# Minibinder design against shikimate kinase

The target is shikimate kinase from Bacilli.

Target sequence: MHDKNIVLIGFMGTGKTSVGKKLAARLNREFVDIDEVIEKEFGMPPTEIFKTYGEKTFRQKEKEVIERYCQHSGKVLSLGGGAFLQEEVKKITLEKCFVIFLDISWEIWKERIPRLISTRPVLQGKTLEETEELFRFRQTIYNDYHLKIDTDRKSVDEVTEEIVQKIQL

Starting binder: MTLDELYEKGKELYDSGDEDAYDQLFLAARKGGFSKSAAELLAKALQKIASGEASFEEFDENWEFVKEKILAAQ

Here is the predicted structure of the unmutated complex.
Amino acid sequence: MHDKNIVLIGFMGTGKTSVGKKLAARLNREFVDIDEVIEKEFGMPPTEIFKTYGEKTFRQKEKEVIERYCQHSGKVLSLGGGAFLQEEVKKITLEKCFVIFLDISWEIWKERIPRLISTRPVLQGKTLEETEELFRFRQTIYNDYHLKIDTDRKSVDEVTEEIVQKIQL
Amino acid sequence: MTLDELYEKGKELYDSGDEDAYDQLFLAARKGGFSKSAAELLAKALQKIASGEASFEEFDENWEFVKEKILAAQ
């Protein structure tokens, strides 16, 4: 694992970006948010890519960007919540990088729903029971990783230091 | 809803550019009375088309086999 890219995966609202930035600073590495790279290179945000060109176009670009970054080392990469829907992305990141899953319990995640709902149409108009089913369904795509970090009731700094300690082993 | 109806709904969701089509198809299958396992298999099968890992033409040719697997998980 010498100088391999660290890849953060996890569902929305788990703090991938915040943890990723702190971890990159702590390790003296560059932080890269893959969705931001896609937006910059495509010239529009992911939501607009989906609406204008469709999911296949977005997923193809997503895969191409991730594959390019996996040819290098020494970075911390944050993947979009749906990137592990693509088996090819899952395969290359597990082979070339060190994949960390940021896990969260339903009990903690549901407290975050109010701040997520305005930007996530899929959460709008759902009962709490439907939202819990969705949460648990989404956990099934994060089933492959090298390290899982339970983030419940931990600060960004606490999660970051736990990662640092565990990757030294 | 039948599996054939859910398949057509999935195609419509993905064609509309809905970034949450994967999630919505799962929930639609659950509302249609399918088990969590069957709903997961359906959503994951259609995601392969959506990502470009398979084509609708190839999937249409195999849809009867896919239905059998989904029903076995029911």

All structures and binding effects described here are predicted by computation, and none has been measured in a laboratory.

## 1. D20S and E53Y

Both substitutions fall in binder loops. Asp20 forms a salt bridge with target Arg120, packs against Val122 and hydrogen-bonds to its backbone. Binder Glu53 hydrogen-bonds to the backbone of target Glu87, close to the like charge of Glu88.

The predicted effect on binding, judged against the starting design, is a reduction, so that design remains the incumbent. The variant has no reliable placement on the target. Losing the carboxylates may outweigh any relief of repulsion, but the two substitutions cannot be judged separately.

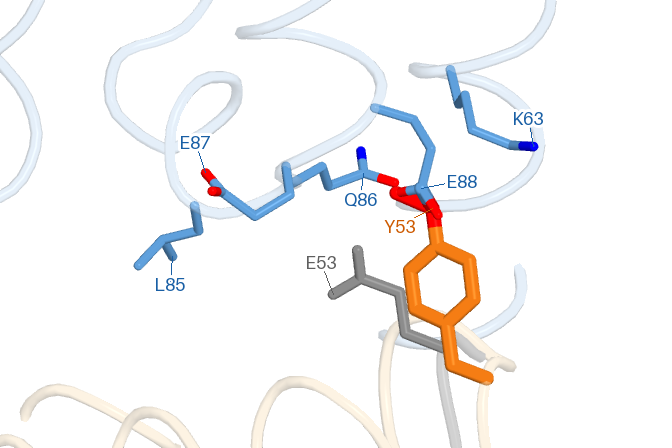
E53Y near target Leu85, Gln86, Glu87 and Glu88, with the old side chain gray, the new one orange and target residues blue. These views use one predicted model apiece and draw its polar contacts as dashes; the description keeps to bonds found in a majority of the models.

## 2. D23Q

Asp23, on the binder's second helix, lies against target Val122 and Leu134 and forms a salt bridge with Arg138.

D23Q likely makes a much poorer binder than the incumbent and is dropped. No convincing complex emerges. Glutamine is longer and neutral, so it probably fits this spot less well while giving up the charge pairing.

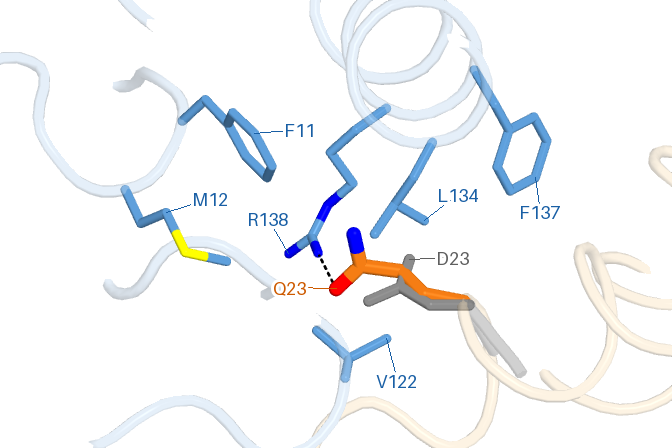
D23Q with target Val122, Leu134, Phe137 and Arg138.

## 3. D23N and G52A

The binder's partner for target Arg138 becomes asparagine, while loop residue Gly52, which only grazes target Lys56, gains a methyl group.

The variant's predicted grip loosens greatly, and the incumbent stays. Its position on the target is uncertain. Asparagine keeps roughly the shape of aspartate, which points toward the missing charge, although alanine could also strain the loop.

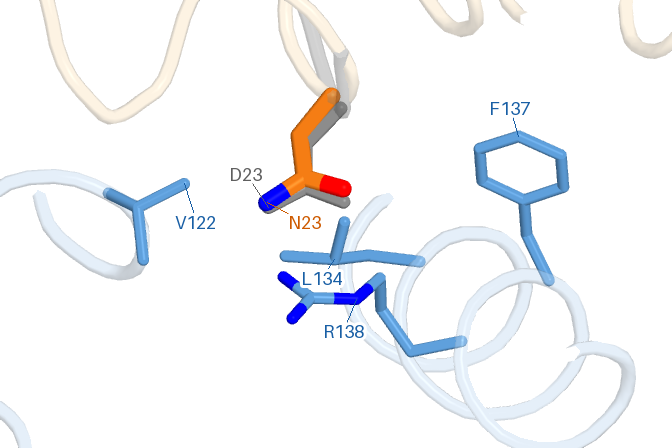
D23N with target Val122, Leu134, Phe137 and Arg138.

## 4. F26H

Binder Phe26, also on the second helix, rests against target Glu133 and Phe137.

According to the model, F26H likely diminishes binding sharply, and it is not kept. The variant finds no dependable binding position. Histidine's smaller, more polar ring is presumably a poor substitute against the hydrophobic face of target Phe137.

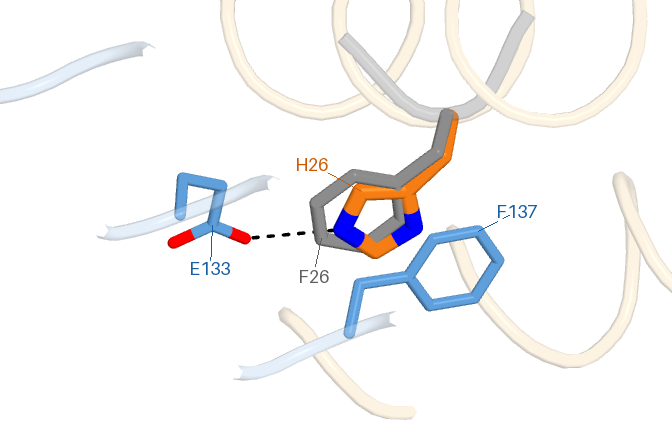
F26H beside target Glu133 and Phe137.

## 5. K31P

Lys31, further along the binder's second helix, makes only glancing contact with target Glu130.

Placed in the incumbent, K31P is predicted to be highly unfavorable to binding and is discarded. The complex is poorly defined. So light a contact hardly explains the loss. More plausibly, proline, which lacks a backbone NH, distorts the helix carrying binder Asp23 and Phe26.

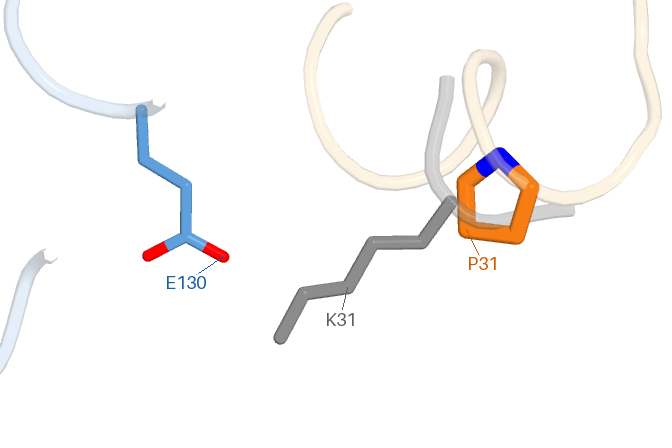
K31P near target Glu130.

## 6. F26L

Leucine replaces the binder ring that lies on target Glu133 and Phe137.

The computed effect on binding is a large reduction, leaving the incumbent unchanged. No trustworthy arrangement results. Since histidine is aromatic and leucine hydrophobic, yet neither suffices, the site seems to need phenylalanine's broad, flat, nonpolar surface.

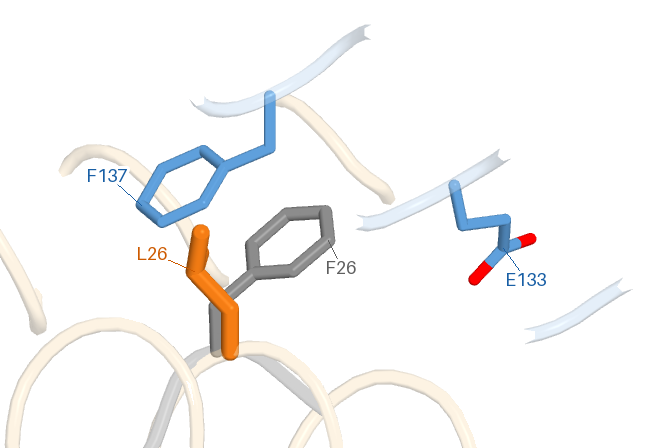
F26L, overlaid on the earlier design's pose, with target Glu133 and Phe137.

## 7. G17W and F26D

Binder Gly17 sits in a loop that brushes target Phe50 and Lys51. It becomes tryptophan, while the binder's Phe26, against target Glu133 and Phe137, becomes aspartate.

The pair likely gives a far weaker binder and is set aside. The model cannot place it with confidence. Aspartate removes the ring and would bring negative charge near target Glu133, which could account for the whole loss. Little can therefore be concluded about tryptophan.

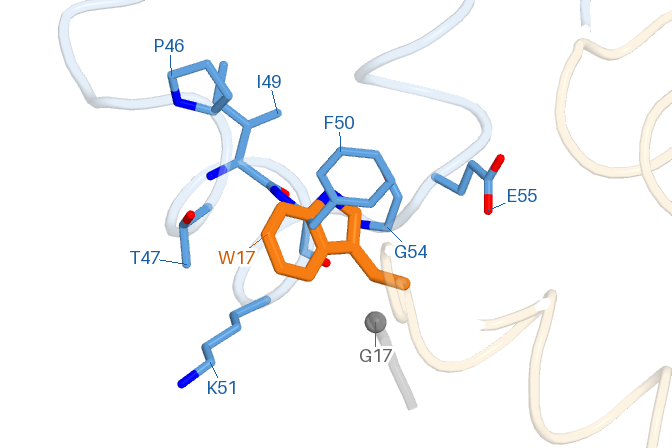
G17W, overlaid on the earlier design's pose, near target Phe50, Lys51, Gly54 and Glu55.

## 8. Q24I and S51D

Gln24, on the binder's second helix, scarcely reaches target Val122. Ser51, on its third helix, packs against target Arg59.

The modelled grip loosens markedly, so neither substitution is retained. No well-defined complex appears. Aspartate might be expected to suit a neighboring arginine, and the contacts do not reveal which substitution does the damage.

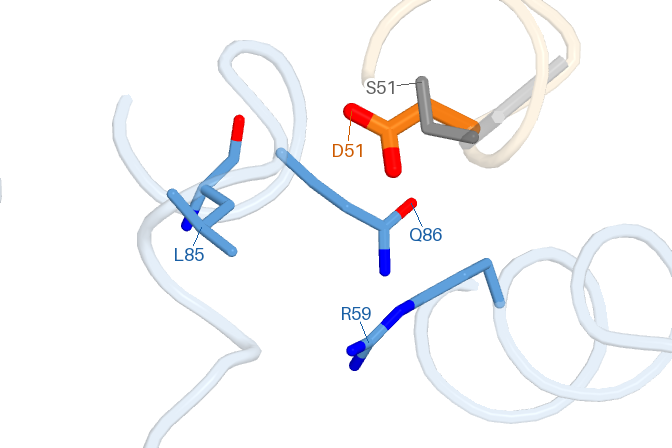
S51D with target Arg59, Leu85 and Gln86.

## 9. Q47I

Gln47, on the binder's third helix, hydrogen-bonds to target Glu55 and packs against Leu85.

By the model's account, Q47I likely has little effect on binding, and the incumbent stands. Isoleucine keeps the Leu85 contact but cannot make the hydrogen bond. Binder Tyr14, Ala50 and Ser51 also lose their respective contacts with target Glu55, Lys56 and Arg59, while binder Leu27 gains packing on target Glu130 and Leu134. Gains on one side of the interface may offset losses on the other.

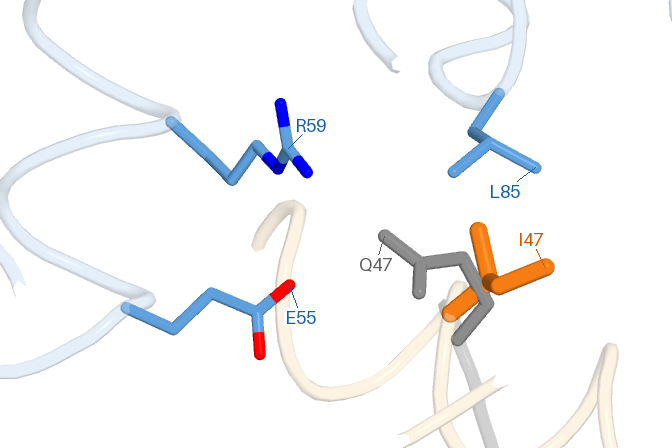
Q47I with target Glu55, Arg59 and Leu85.

## 10. D23I and K31R

On the binder's second helix, isoleucine replaces the aspartate paired with target Arg138, and arginine replaces the lysine at the edge of target Glu130.

The combination is predicted to be strongly unfavorable to binding and is rejected. Its docking is unresolved. K31R preserves charge, so D23I is the likelier cause: isoleucine might suit target Val122 and Leu134, but it leaves Arg138 without its partner.

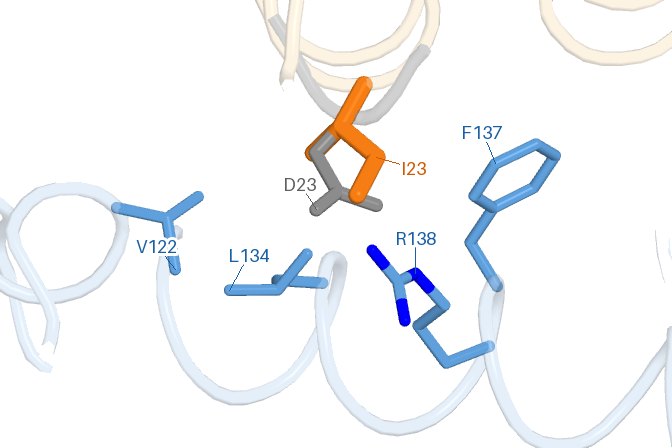
D23I with target Val122, Leu134, Phe137 and Arg138.

## 11. G17H and S51N

Histidine replaces the binder's loop glycine, which lightly touches target Phe50 and Lys51. Asparagine replaces the third-helix serine that rests on target Arg59.

The predicted effect on binding is an improvement, and this variant becomes the incumbent. Binder His17 hydrogen-bonds to the backbone of target Phe50 and Lys51 and packs against Lys51, Tyr53 and Gly54. Binder Asn51 exchanges the Arg59 contact for a hydrogen bond to the backbone of target Leu85.

Binder Tyr14 loses its packing on target Glu55, and binder Glu53 its bond to target Glu87. The new polar side chains probably more than compensate by satisfying exposed target backbone, though neither can be credited alone.

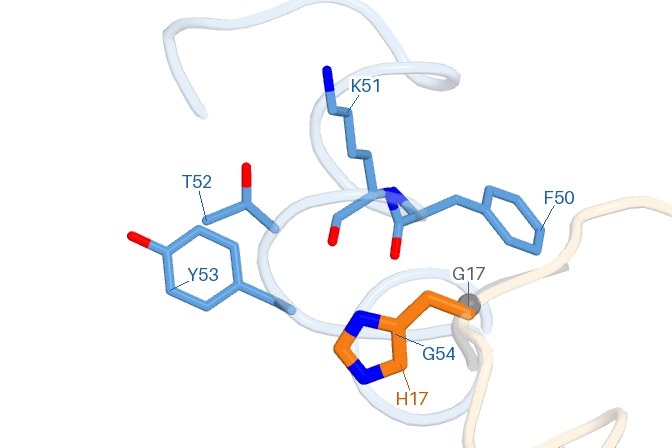
G17H with target Phe50, Lys51, Thr52, Tyr53 and Gly54.

## 12. K44L

Lys44, on the binder's third helix, hydrogen-bonds to target Thr140 in the starting design but has no persistent target contact in the incumbent.

K44L likely makes a better binder and is carried forward. Leucine has no persistent contact either, so the contacts leave the gain unexplained. It may stabilize the helix or remove an unneeded charge beside a hydrophobic patch.

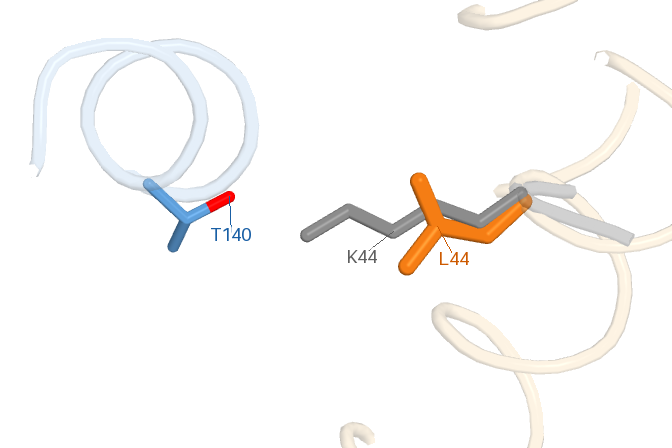
K44L near target Thr140.

## 13. Y22M

In the incumbent, Tyr22 on the binder's second helix packs against target Leu85, Phe137, Arg138 and Ile141.

The predicted grip tightens greatly, making this variant the new incumbent. Met22 keeps the first three contacts and gives up Ile141. Binder Ala43 and Leu44 now reach target Phe137, and binder Glu53 regains its bond to the backbone of target Glu87. Binder Arg30 loses packing on target Glu133 but keeps their salt bridge.

Slimmer, flexible methionine probably lets the second and third helices settle around target Phe137, with no hydroxyl to bury. A residue that touches less can thus help its neighbors fit.

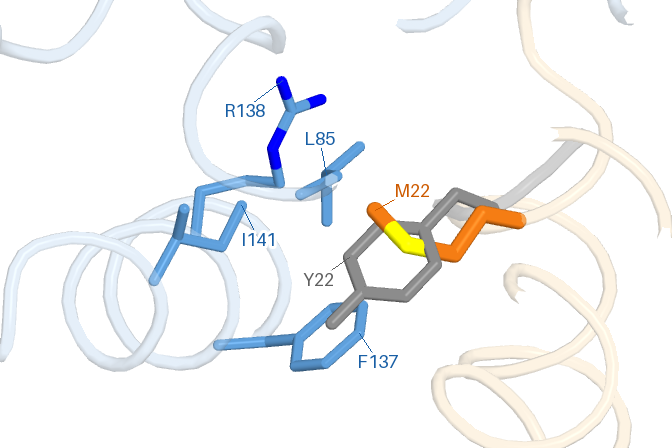
Y22M with target Leu85, Phe137, Arg138 and Ile141.

## 14. E40D

Binder Glu40, on the third helix, lies against target Phe137.

The model indicates that E40D likely diminishes binding substantially, so glutamate stays. Aspartate still touches Phe137, and the contacts do not explain so large a loss. The shorter side chain may offer less nonpolar surface, hold its charge nearer the ring or support the helix less well.

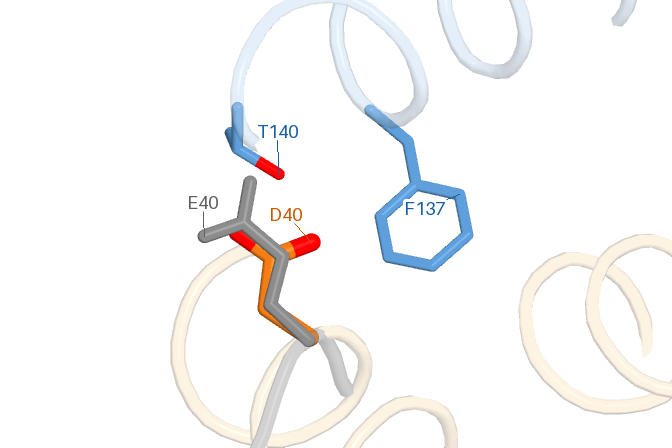
E40D with target Phe137 and Thr140.

## 15. L44H

Leu44, on the binder's third helix, now packs against target Phe137.

Placed in the incumbent, L44H appears unfavorable to predicted binding and is not adopted. Histidine keeps that contact, but binder Asn51 loses its packing on target Gln86. Leucine's advantage over both lysine and histidine suggests a preference for a nonpolar side chain here.

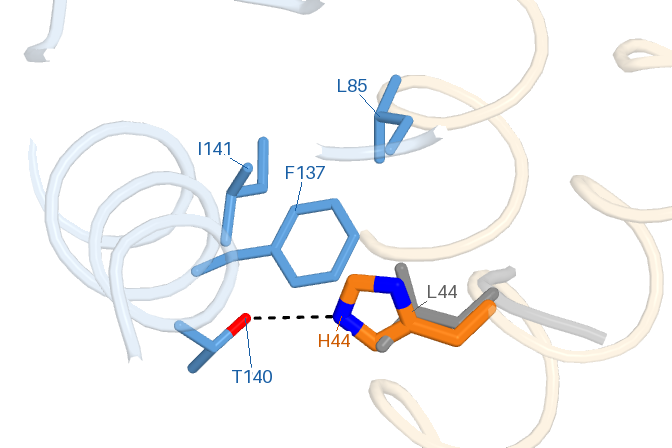
L44H with target Leu85, Phe137, Thr140 and Ile141.

## 16. R30H

Arg30, on the binder's second helix, forms a salt bridge with target Glu133.

The modelled effect on binding is a steep reduction, and the incumbent is retained. The variant has no credible position on the target. Histidine is shorter and mostly neutral, so it probably cannot sustain the charge pair.

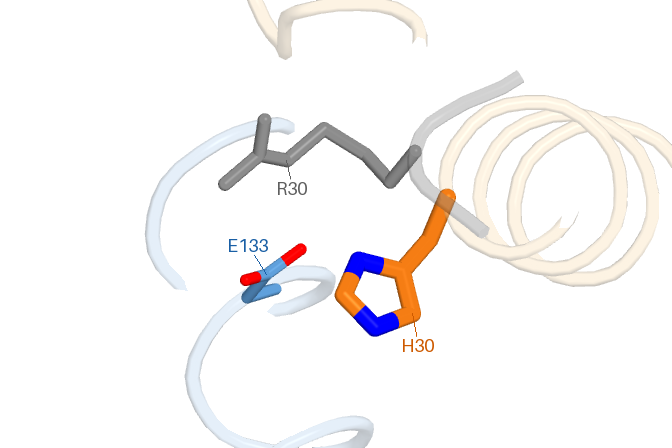
R30H, overlaid on the earlier design's pose, near target Glu133.

## 17. D23I and A50E

Binder Asp23 still contacts target Val122 and Leu134 and pairs with Arg138. Ala50, on the binder's third helix, packs against target Glu55 and shares a backbone hydrogen bond with Lys56.

Together the substitutions likely yield a much poorer binder, and neither is kept. No reliable complex is found. Isoleucine removes the salt bridge, while glutamate could crowd and repel target Glu55. Either could be responsible.

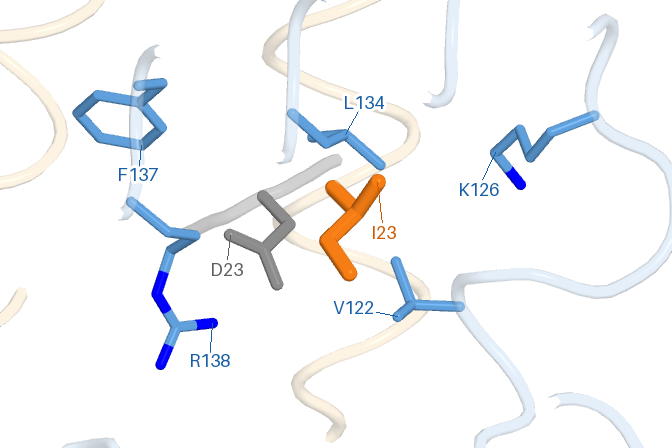
D23I, overlaid on the earlier design's pose, with target Val122, Lys126, Leu134, Phe137 and Arg138.

## The resulting design

The best design is the variant from trial 13, carrying G17H, Y22M, K44L and S51N. Its interface is confidently modelled, and it is predicted to bind far better than the starting design.

Final binder: MTLDELYEKGKELYDSHDEDAMDQLFLAARKGGFSKSAAELLALALQKIANGEASFEEFDENWEFVKEKILAAQ

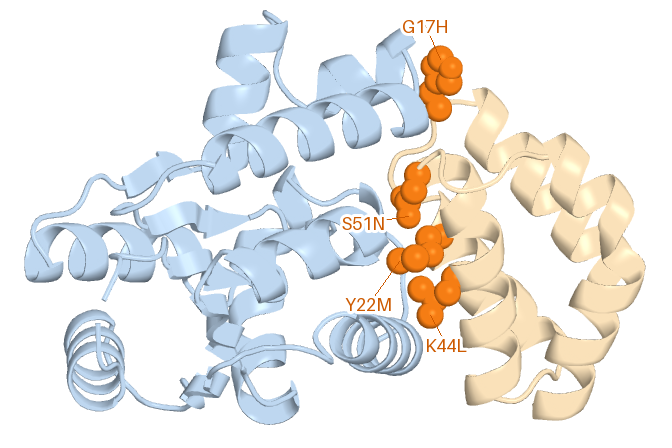
The whole final complex, with the target pale blue, the binder pale orange and side chains that differ from the start as orange spheres.

## What the target wants

The predictions favor close packing around target Phe137, supplied by binder Met22, Phe26, Glu40, Ala43 and Leu44. They prefer flexible methionine to tyrosine at binder position 22, a full phenyl ring at 26, glutamate to aspartate at 40 and nonpolar leucine at 44.

Beside this patch they favor two salt bridges, binder Asp23 with target Arg138 and binder Arg30 with target Glu133. Every variant that replaces either binder residue is predicted to bind far worse. At the edges, the modelled preference is for polar side chains that reach the target's backbone: His17 toward target Phe50 and Lys51 and Asn51 toward target Leu85, supported only as a pair. Binder position 47 tolerates glutamine or isoleucine.

The predictions argue against neutralizing the two salt bridges, shrinking binder Phe26 or Glu40, and putting proline at position 31 in the second helix. Binder Asp20, which holds target Val122, and Glu53, which bonds to target Glu87, are also worth keeping, although they are only tested together.